# Substitutions in a minibinder against a bacterial DUF1877 family protein

Target, a DUF1877 family protein: MGVILVICDIDCDPENLEPYKTVELGSYEYLNCYFSTISTLLEDGKLGSRFPILLESLDAKTKIEPEAAEELLSELTVITEELKKYPPSSIDCGNIDTEESNWMLEAPFDTSVDNLYDYFLNMEENNLTQTFYELAAEAAEENMSLLYIFE

Starting binder: SREEELKEVERDIAENTEKYLEAKKKYDEAKAAGDKAEARKQAAKAMALWKIIMVLKGRRKELQ

Predicted complex (target, then binder):
Amino acid sequence: MGVILVICDIDCDPENLEPYKTVELGSYEYLNCYFSTISTLLEDGKLGSRFPILLESLDAKTKIEPEAAEELLSELTVITEELKKYPPSSIDCGNIDTEESNWMLEAPFDTSVDNLYDYFLNMEENNLTQTFYELAAEAAEENMSLLYIFE
Amino acid sequence: SREEELKEVERDIAENTEKYLEAKKKYDEAKAAGDKAEARKQAAKAMALWKIIMVLKGRRKELQ
Repeated sequence: MGVILVICDIDCDPENLEPYKTVELGSYEYLNCYFSTISTLLEDGKLGSRFPILLESLDAKTKIEPEAAEELLSELTVITEELKKYPPSSIDCGNIDTEESNWMLEAPFDTSVDNLYDYFLNMEENNLTQTFYELAAEAAEENMSLLYIFE
Repeated sequence: SREEELKEVERDIAENTEKYLEAKKKYDEAKAAGDKAEARKQAAKAMALWKIIMVLKGRRKELQ
């Protein structure tokens, strides 16, 4: 069970989806941890203050249009640059989960690296931030929508 | 007042955290039962509730 990042035609129906391209990212807990780490370290805990497209507009039930996907590229460039400055020990999953959770055991962290940018992978073992960037770039170039689906 | 607003935010955090934990519990149960449709529903709900909680925590930080 995971969150899938999807590119689809601009007029695609999330209820009847024909994806152009898909990438499995990780569990919802894993993504929440990624977003919490970004917001805590790079936004001073003010969700969406620097990265509104990634953290607010791209949502569980909302697709974003190609113009928003293009704006997301600028956000991801900054995130890439700034996450490289932090060690993996700076991870902050938001302290919402107070019980031990099996999602950590299956999460696609790269435990061999020395920075948070490289630390987060998708389920295909590619860099997570770069995955967002590449799919957003393709959606913008092809004039397509970008959204999540849950599998 | 700032004090009253902070108390309201703390209550809202607690209430939404309880809803998040309930959605997570239902997700875990659905996943264990092989009920993929329910698991998808609860994962989407948990992800949305997390954003609400993070917004509230940001507001709390401003008030403190």

All structures and binding effects described here are computed predictions, not laboratory measurements.

## Y27F+A43L+A44Y+G58I

The predicted verdict on Y27F+A43L+A44Y+G58I is strongly detrimental, so the starting binder remains the reference, the best design so far. Originally, binder Y27 lies against target M1 and Y28, A43 and A44 meet target F150, and G58 grazes target G45. The candidate cannot be placed reliably on the target. Enlarging three small residues may crowd the interface, but no single substitution can be blamed.

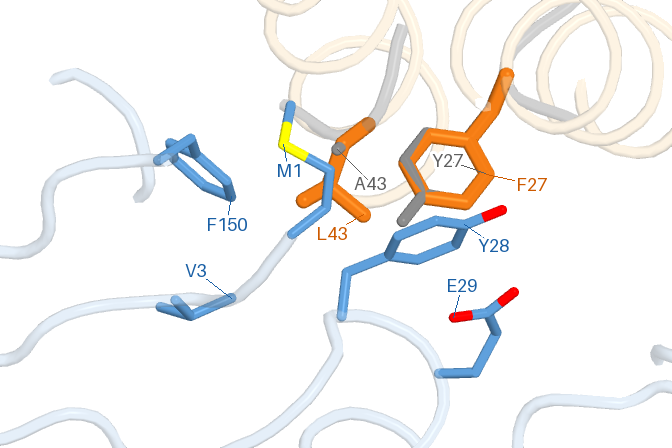
Binder A43L and Y27F are overlaid on the earlier pose, with old side chains gray, new ones orange, and target residues, including M1, Y28 and F150, blue. Throughout, dashed lines are the polar contacts of just the one model drawn; the text goes by what most predictions agree on, which may be fewer bonds.

## R40K+A44K

Applied to the reference, R40K+A44K is predicted to benefit binding, and both substitutions are carried forward. Binder position 40 still rests on target F150 and E151, and position 44 on target F150, while binder M47 loses target Y148. These contacts neither explain the gain nor show which lysine supplies it.

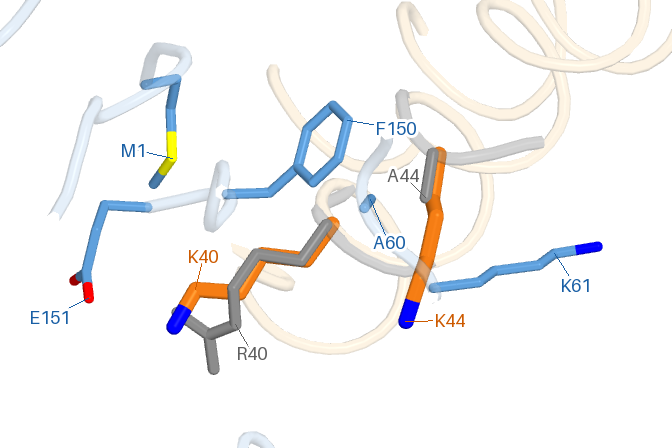
Binder R40K and A44K are shown with target A60, K61, F150 and E151.

## K44S

The K44S mutant is expected to bind less avidly than the reference, so K44 stays. Serine still touches target F150, and binder M47 regains target Y148, but binder K40 loses target E151. Lysine's length or charge may suit this end of the target, where an aromatic ring adjoins an acid.

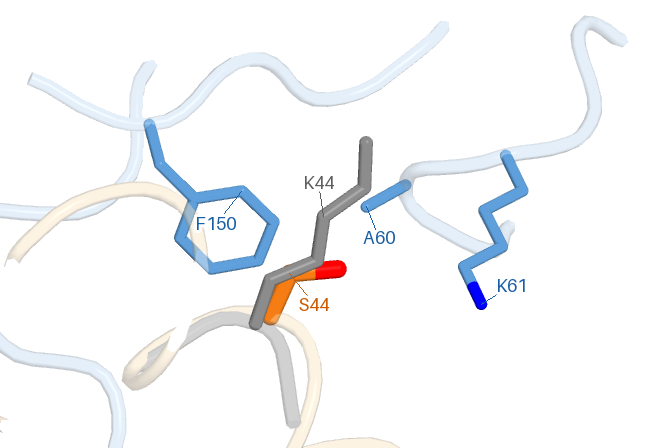
Binder K44S is shown with target A60, K61 and F150.

## L21A+K40Y

For L21A+K40Y, the computed verdict is strongly detrimental, and the reference stands. Binder position 21 gives up a light touch on target I96. Tyrosine at 40 keeps target F150 but loses target E151, and a new salt bridge from binder K51 to target D59 does not compensate. Removing a positive charge beside a glutamate may matter, although the two substitutions are not separated.

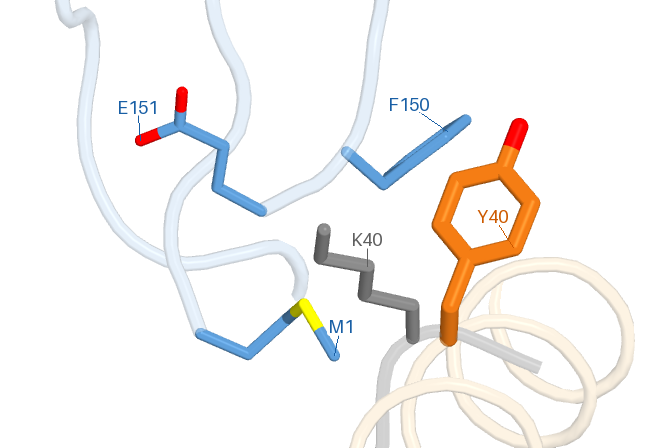
Binder K40Y is shown with target M1, F150 and E151.

## Y27P

Y27P is predicted to be detrimental to binding and is not kept. The tyrosine packs against target Y28, which proline only brushes. Binder Y20 and M47 also lose target Y28 and L31, respectively, though salt bridges form elsewhere. Proline lacks both an aromatic ring and a backbone amide hydrogen, so it probably costs packing and disturbs the first helix.

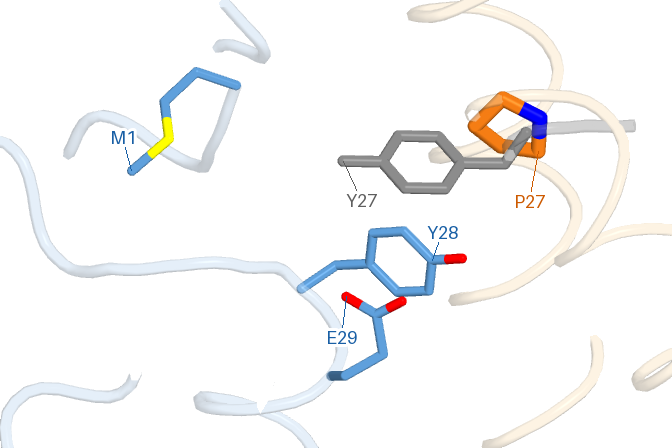
Binder Y27P is shown with target M1, Y28 and E29.

## K24L

The K24L mutant is expected to bind far less avidly than the reference, which is retained. Binder K24 forms a salt bridge with target E29, lies against target D97 and hydrogen-bonds to target S101. With leucine, no dependable binding position emerges. This acidic, polar patch appears to need a positively charged partner.

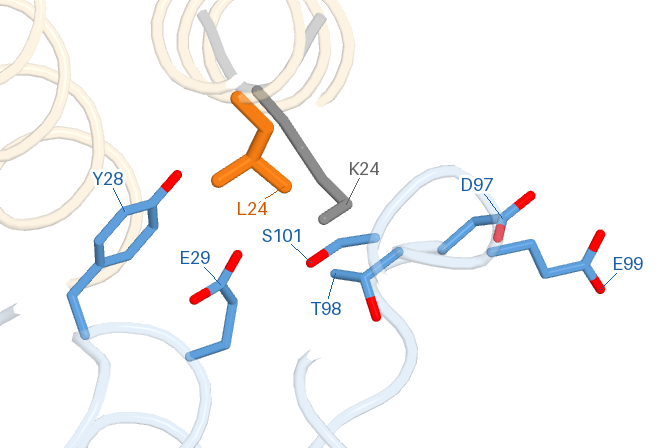
Binder K24L is shown with target E29, D97, E99 and S101.

## K24F+A46L+K57H+E62Q

The modelled verdict on K24F+A46L+K57H+E62Q is strongly detrimental, and the candidate is dropped. Binder F24 lacks the lysine's polar contacts and only skims target Y28, on which position 46 still rests. H57 grazes target N95 instead of G94 and I96, and Q62 loosens the contact with target K46. The binder shifts, and its Y20 and Y27 leave target Y28. Losing K24 is a plausible cause, though the other substitutions may contribute.

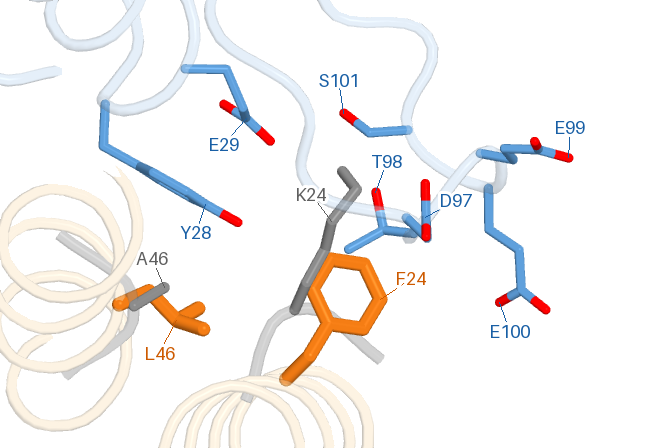
Binder K24F and A46L are shown with target Y28, E29, D97 and S101.

## K24Y

Applied to the reference, K24Y is predicted to be highly detrimental to binding, so lysine remains. Tyrosine packs against target Y28 and E29 and preserves the hydrogen bond to target S101, but cannot form the salt bridge. Binder Y20 and M47 lose target Y28 and L31, respectively. Packing and a hydrogen bond apparently cannot replace the charge.

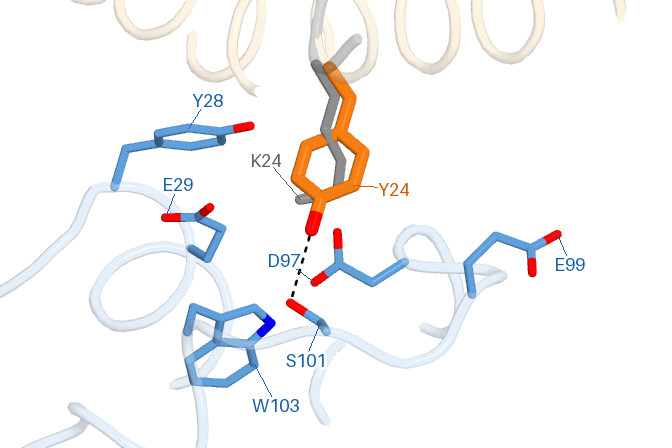
Binder K24Y is shown with target Y28, E29, D97 and S101.

## W50F

The W50F mutant is expected to bind more avidly than the reference and replaces it. Phenylalanine keeps the tryptophan's contacts with target N32, S36 and I96 while releasing target C93 and G94. Binder K40 also loses target E151. No added contact accounts for the gain, but the smaller ring may fit this site more comfortably.

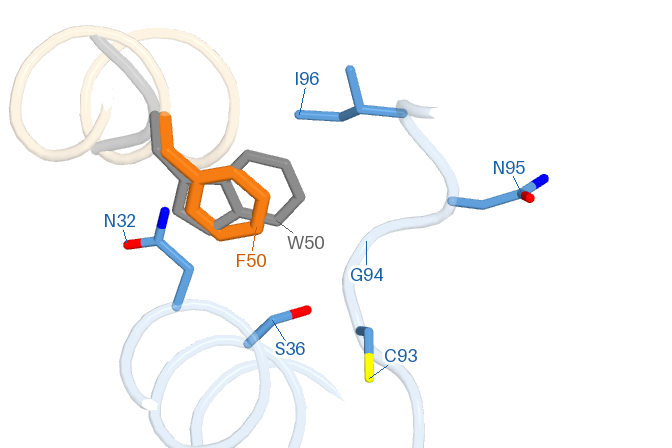
Binder W50F is shown with target N32, S36, C93, G94 and I96.

## V9T+A48V+K61Q+E62D

The predicted verdict on V9T+A48V+K61Q+E62D is beneficial, and all four substitutions enter the reference. Binder position 9 has no lasting target contact before or after, whereas V48 newly reaches target K61. Binder Q61 keeps the hydrogen bond to the backbone of target D44, loses the salt bridge to that residue and gains packing against target K46. At binder position 62, aspartate turns a packing contact with target K46 into a salt bridge. Elsewhere, binder K24 loses its hydrogen bond to target S101. Better pairing around target K46 may help, but no substitution is isolated.

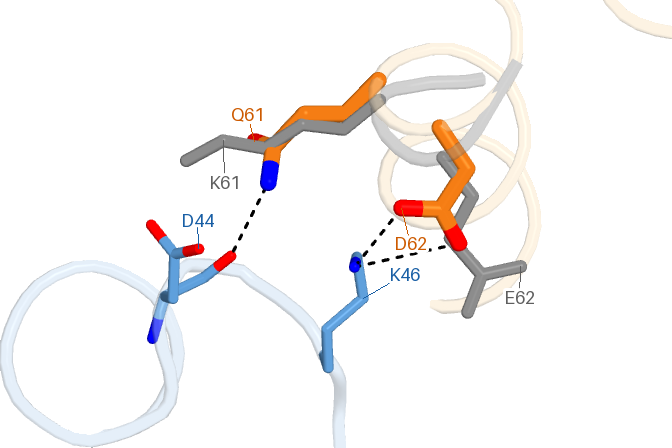
Binder K61Q and E62D are shown with target D44 and K46.

## K36N+K44L

K36N+K44L is predicted to be detrimental to binding, and both lysines stay. Binder position 36 still meets target M1. L44 keeps target F150 and adds target A60 and K61, while binder M47 loses target F35. The extra packing may be outweighed by that loss or by the removal of two positive charges.

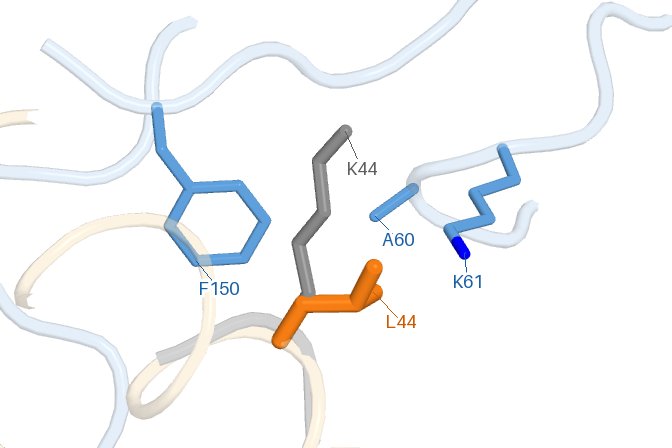
Binder K44L is shown with target A60, K61 and F150.

## M47L+Q61E

The M47L+Q61E mutant is expected to bind less avidly than the reference and is set aside. Binder M47 spans target L31, F35, A60, Y148 and F150, whereas leucine reaches only target Y28 and F150. Binder E61 gains a salt bridge to target K46 but loses the hydrogen bond to the backbone of target D44. Flexible methionine may fill the hydrophobic patch better than branched leucine, although either substitution could be responsible.

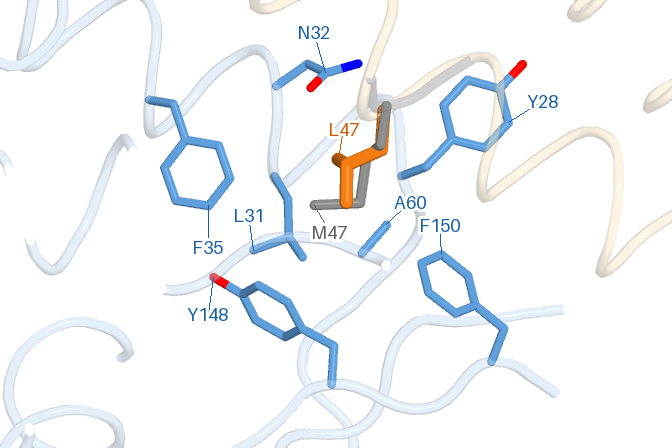
Binder M47L is shown with target Y28, L31, F35, A60, Y148 and F150.

## F50H

For F50H, the computed verdict is strongly detrimental, so phenylalanine is retained. Histidine holds target N32 but loses target S36 and I96, and binder K57 no longer hydrogen-bonds to the backbone of target G94. A smaller, polar ring is probably a poor partner for the target's isoleucine.

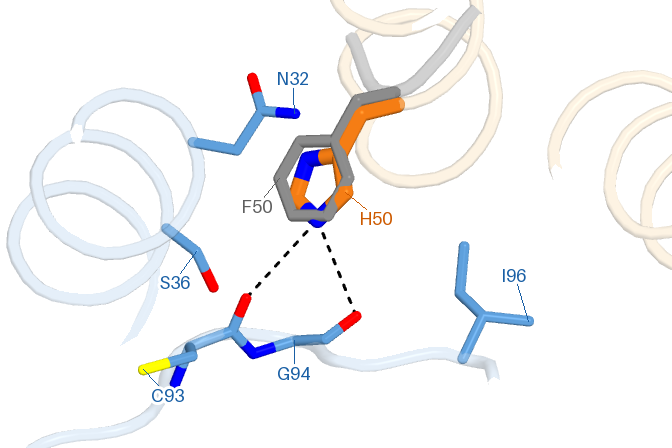
Binder F50H is shown with target N32, S36, G94 and I96.

## A43M+V55Y

Applied to the reference, A43M+V55Y is predicted to be roughly neutral for binding and is not adopted. Methionine adds target M1 and G2 to the alanine's contacts with target Y28 and F150. Tyrosine at 55 scarcely meets target L47, against which valine packs, and binder M47 loses target F35. Gains and losses may cancel, or each may matter little.

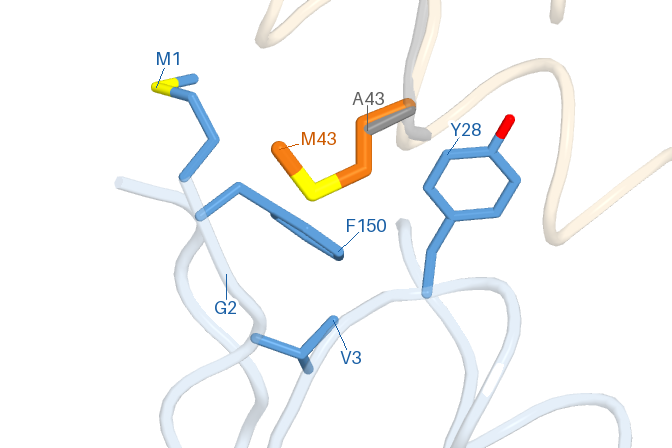
Binder A43M is shown with target M1, G2, Y28 and F150.

## K44G+F50Q+R60K+Q61H

The K44G+F50Q+R60K+Q61H mutant is expected to bind far less avidly than the reference and is discarded. Binder G44 retains little contact with target F150, H61 loses target D44 and K46, and position 60 remains unengaged. Q50 leaves target S36, lies against target Y28, E29 and I96, and hydrogen-bonds to target N32. The binder shifts, making some new contacts but breaking the salt bridge from its K24 to target E29. The damage may be spread over several substitutions.

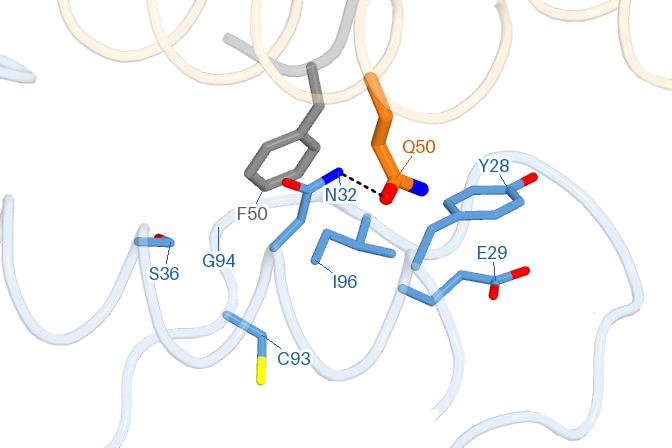
Binder F50Q is shown with target Y28, E29, N32, S36 and I96.

## K24L+Y27M+F50L+D62L

The modelled verdict on K24L+Y27M+F50L+D62L is strongly detrimental, leaving the reference unchanged. The candidate removes the binder's salt-bridge partners for target E29 and K46, along with rings that rest on target Y28 and I96. No reliable complex is predicted. K24L alone has that effect in an earlier reference, so little can be inferred about the other three substitutions.

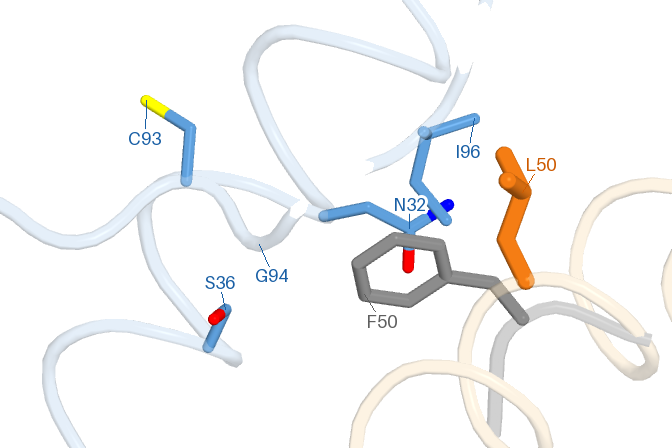
Binder F50L is shown with target N32, S36 and I96.

## What this target wants from a binder

The best design carries V9T+R40K+A44K+A48V+W50F+K61Q+E62D. Its interface is modelled with confidence, and it is predicted to bind far better than the starting binder.

Final binder: SREEELKETERDIAENTEKYLEAKKKYDEAKAAGDKAEAKKQAKKAMVLFKIIMVLKGRRQDLQ

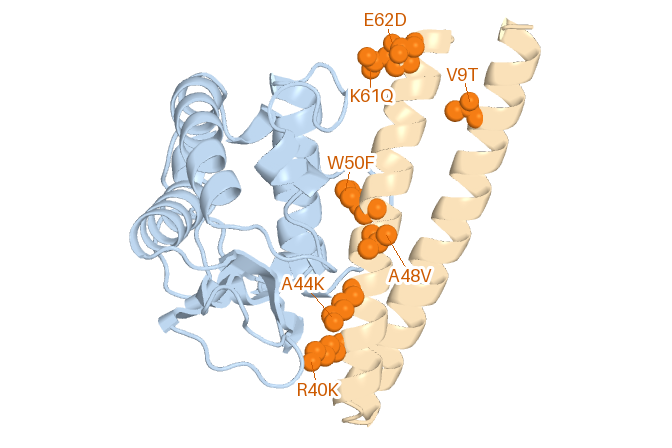
The final complex is shown with the target pale blue, the binder pale orange and side chains that differ from the start as orange spheres.

The predictions most clearly favor lysine at binder position 24, facing target E29 and D97, and phenylalanine at 50, against target N32, S36 and I96. Single substitutions also favor tyrosine over proline at 27, beside target Y28, and lysine over serine at 44, beside target F150.

Less certainly, because the evidence comes from combined substitutions, they favor lysine at binder position 40 and a long, flexible methionine at 47, across target L31, F35, Y148 and F150. The same caution applies to valine at 48, and to glutamine at 61 with aspartate at 62, near target D44 and K46.

The predictions argue against leucine or aromatic residues at binder position 24, proline at 27, and polar histidine at 50, where bulky tryptophan also falls short of phenylalanine. Overall, they favor matching charge and side-chain size to each patch over simply adding contacts.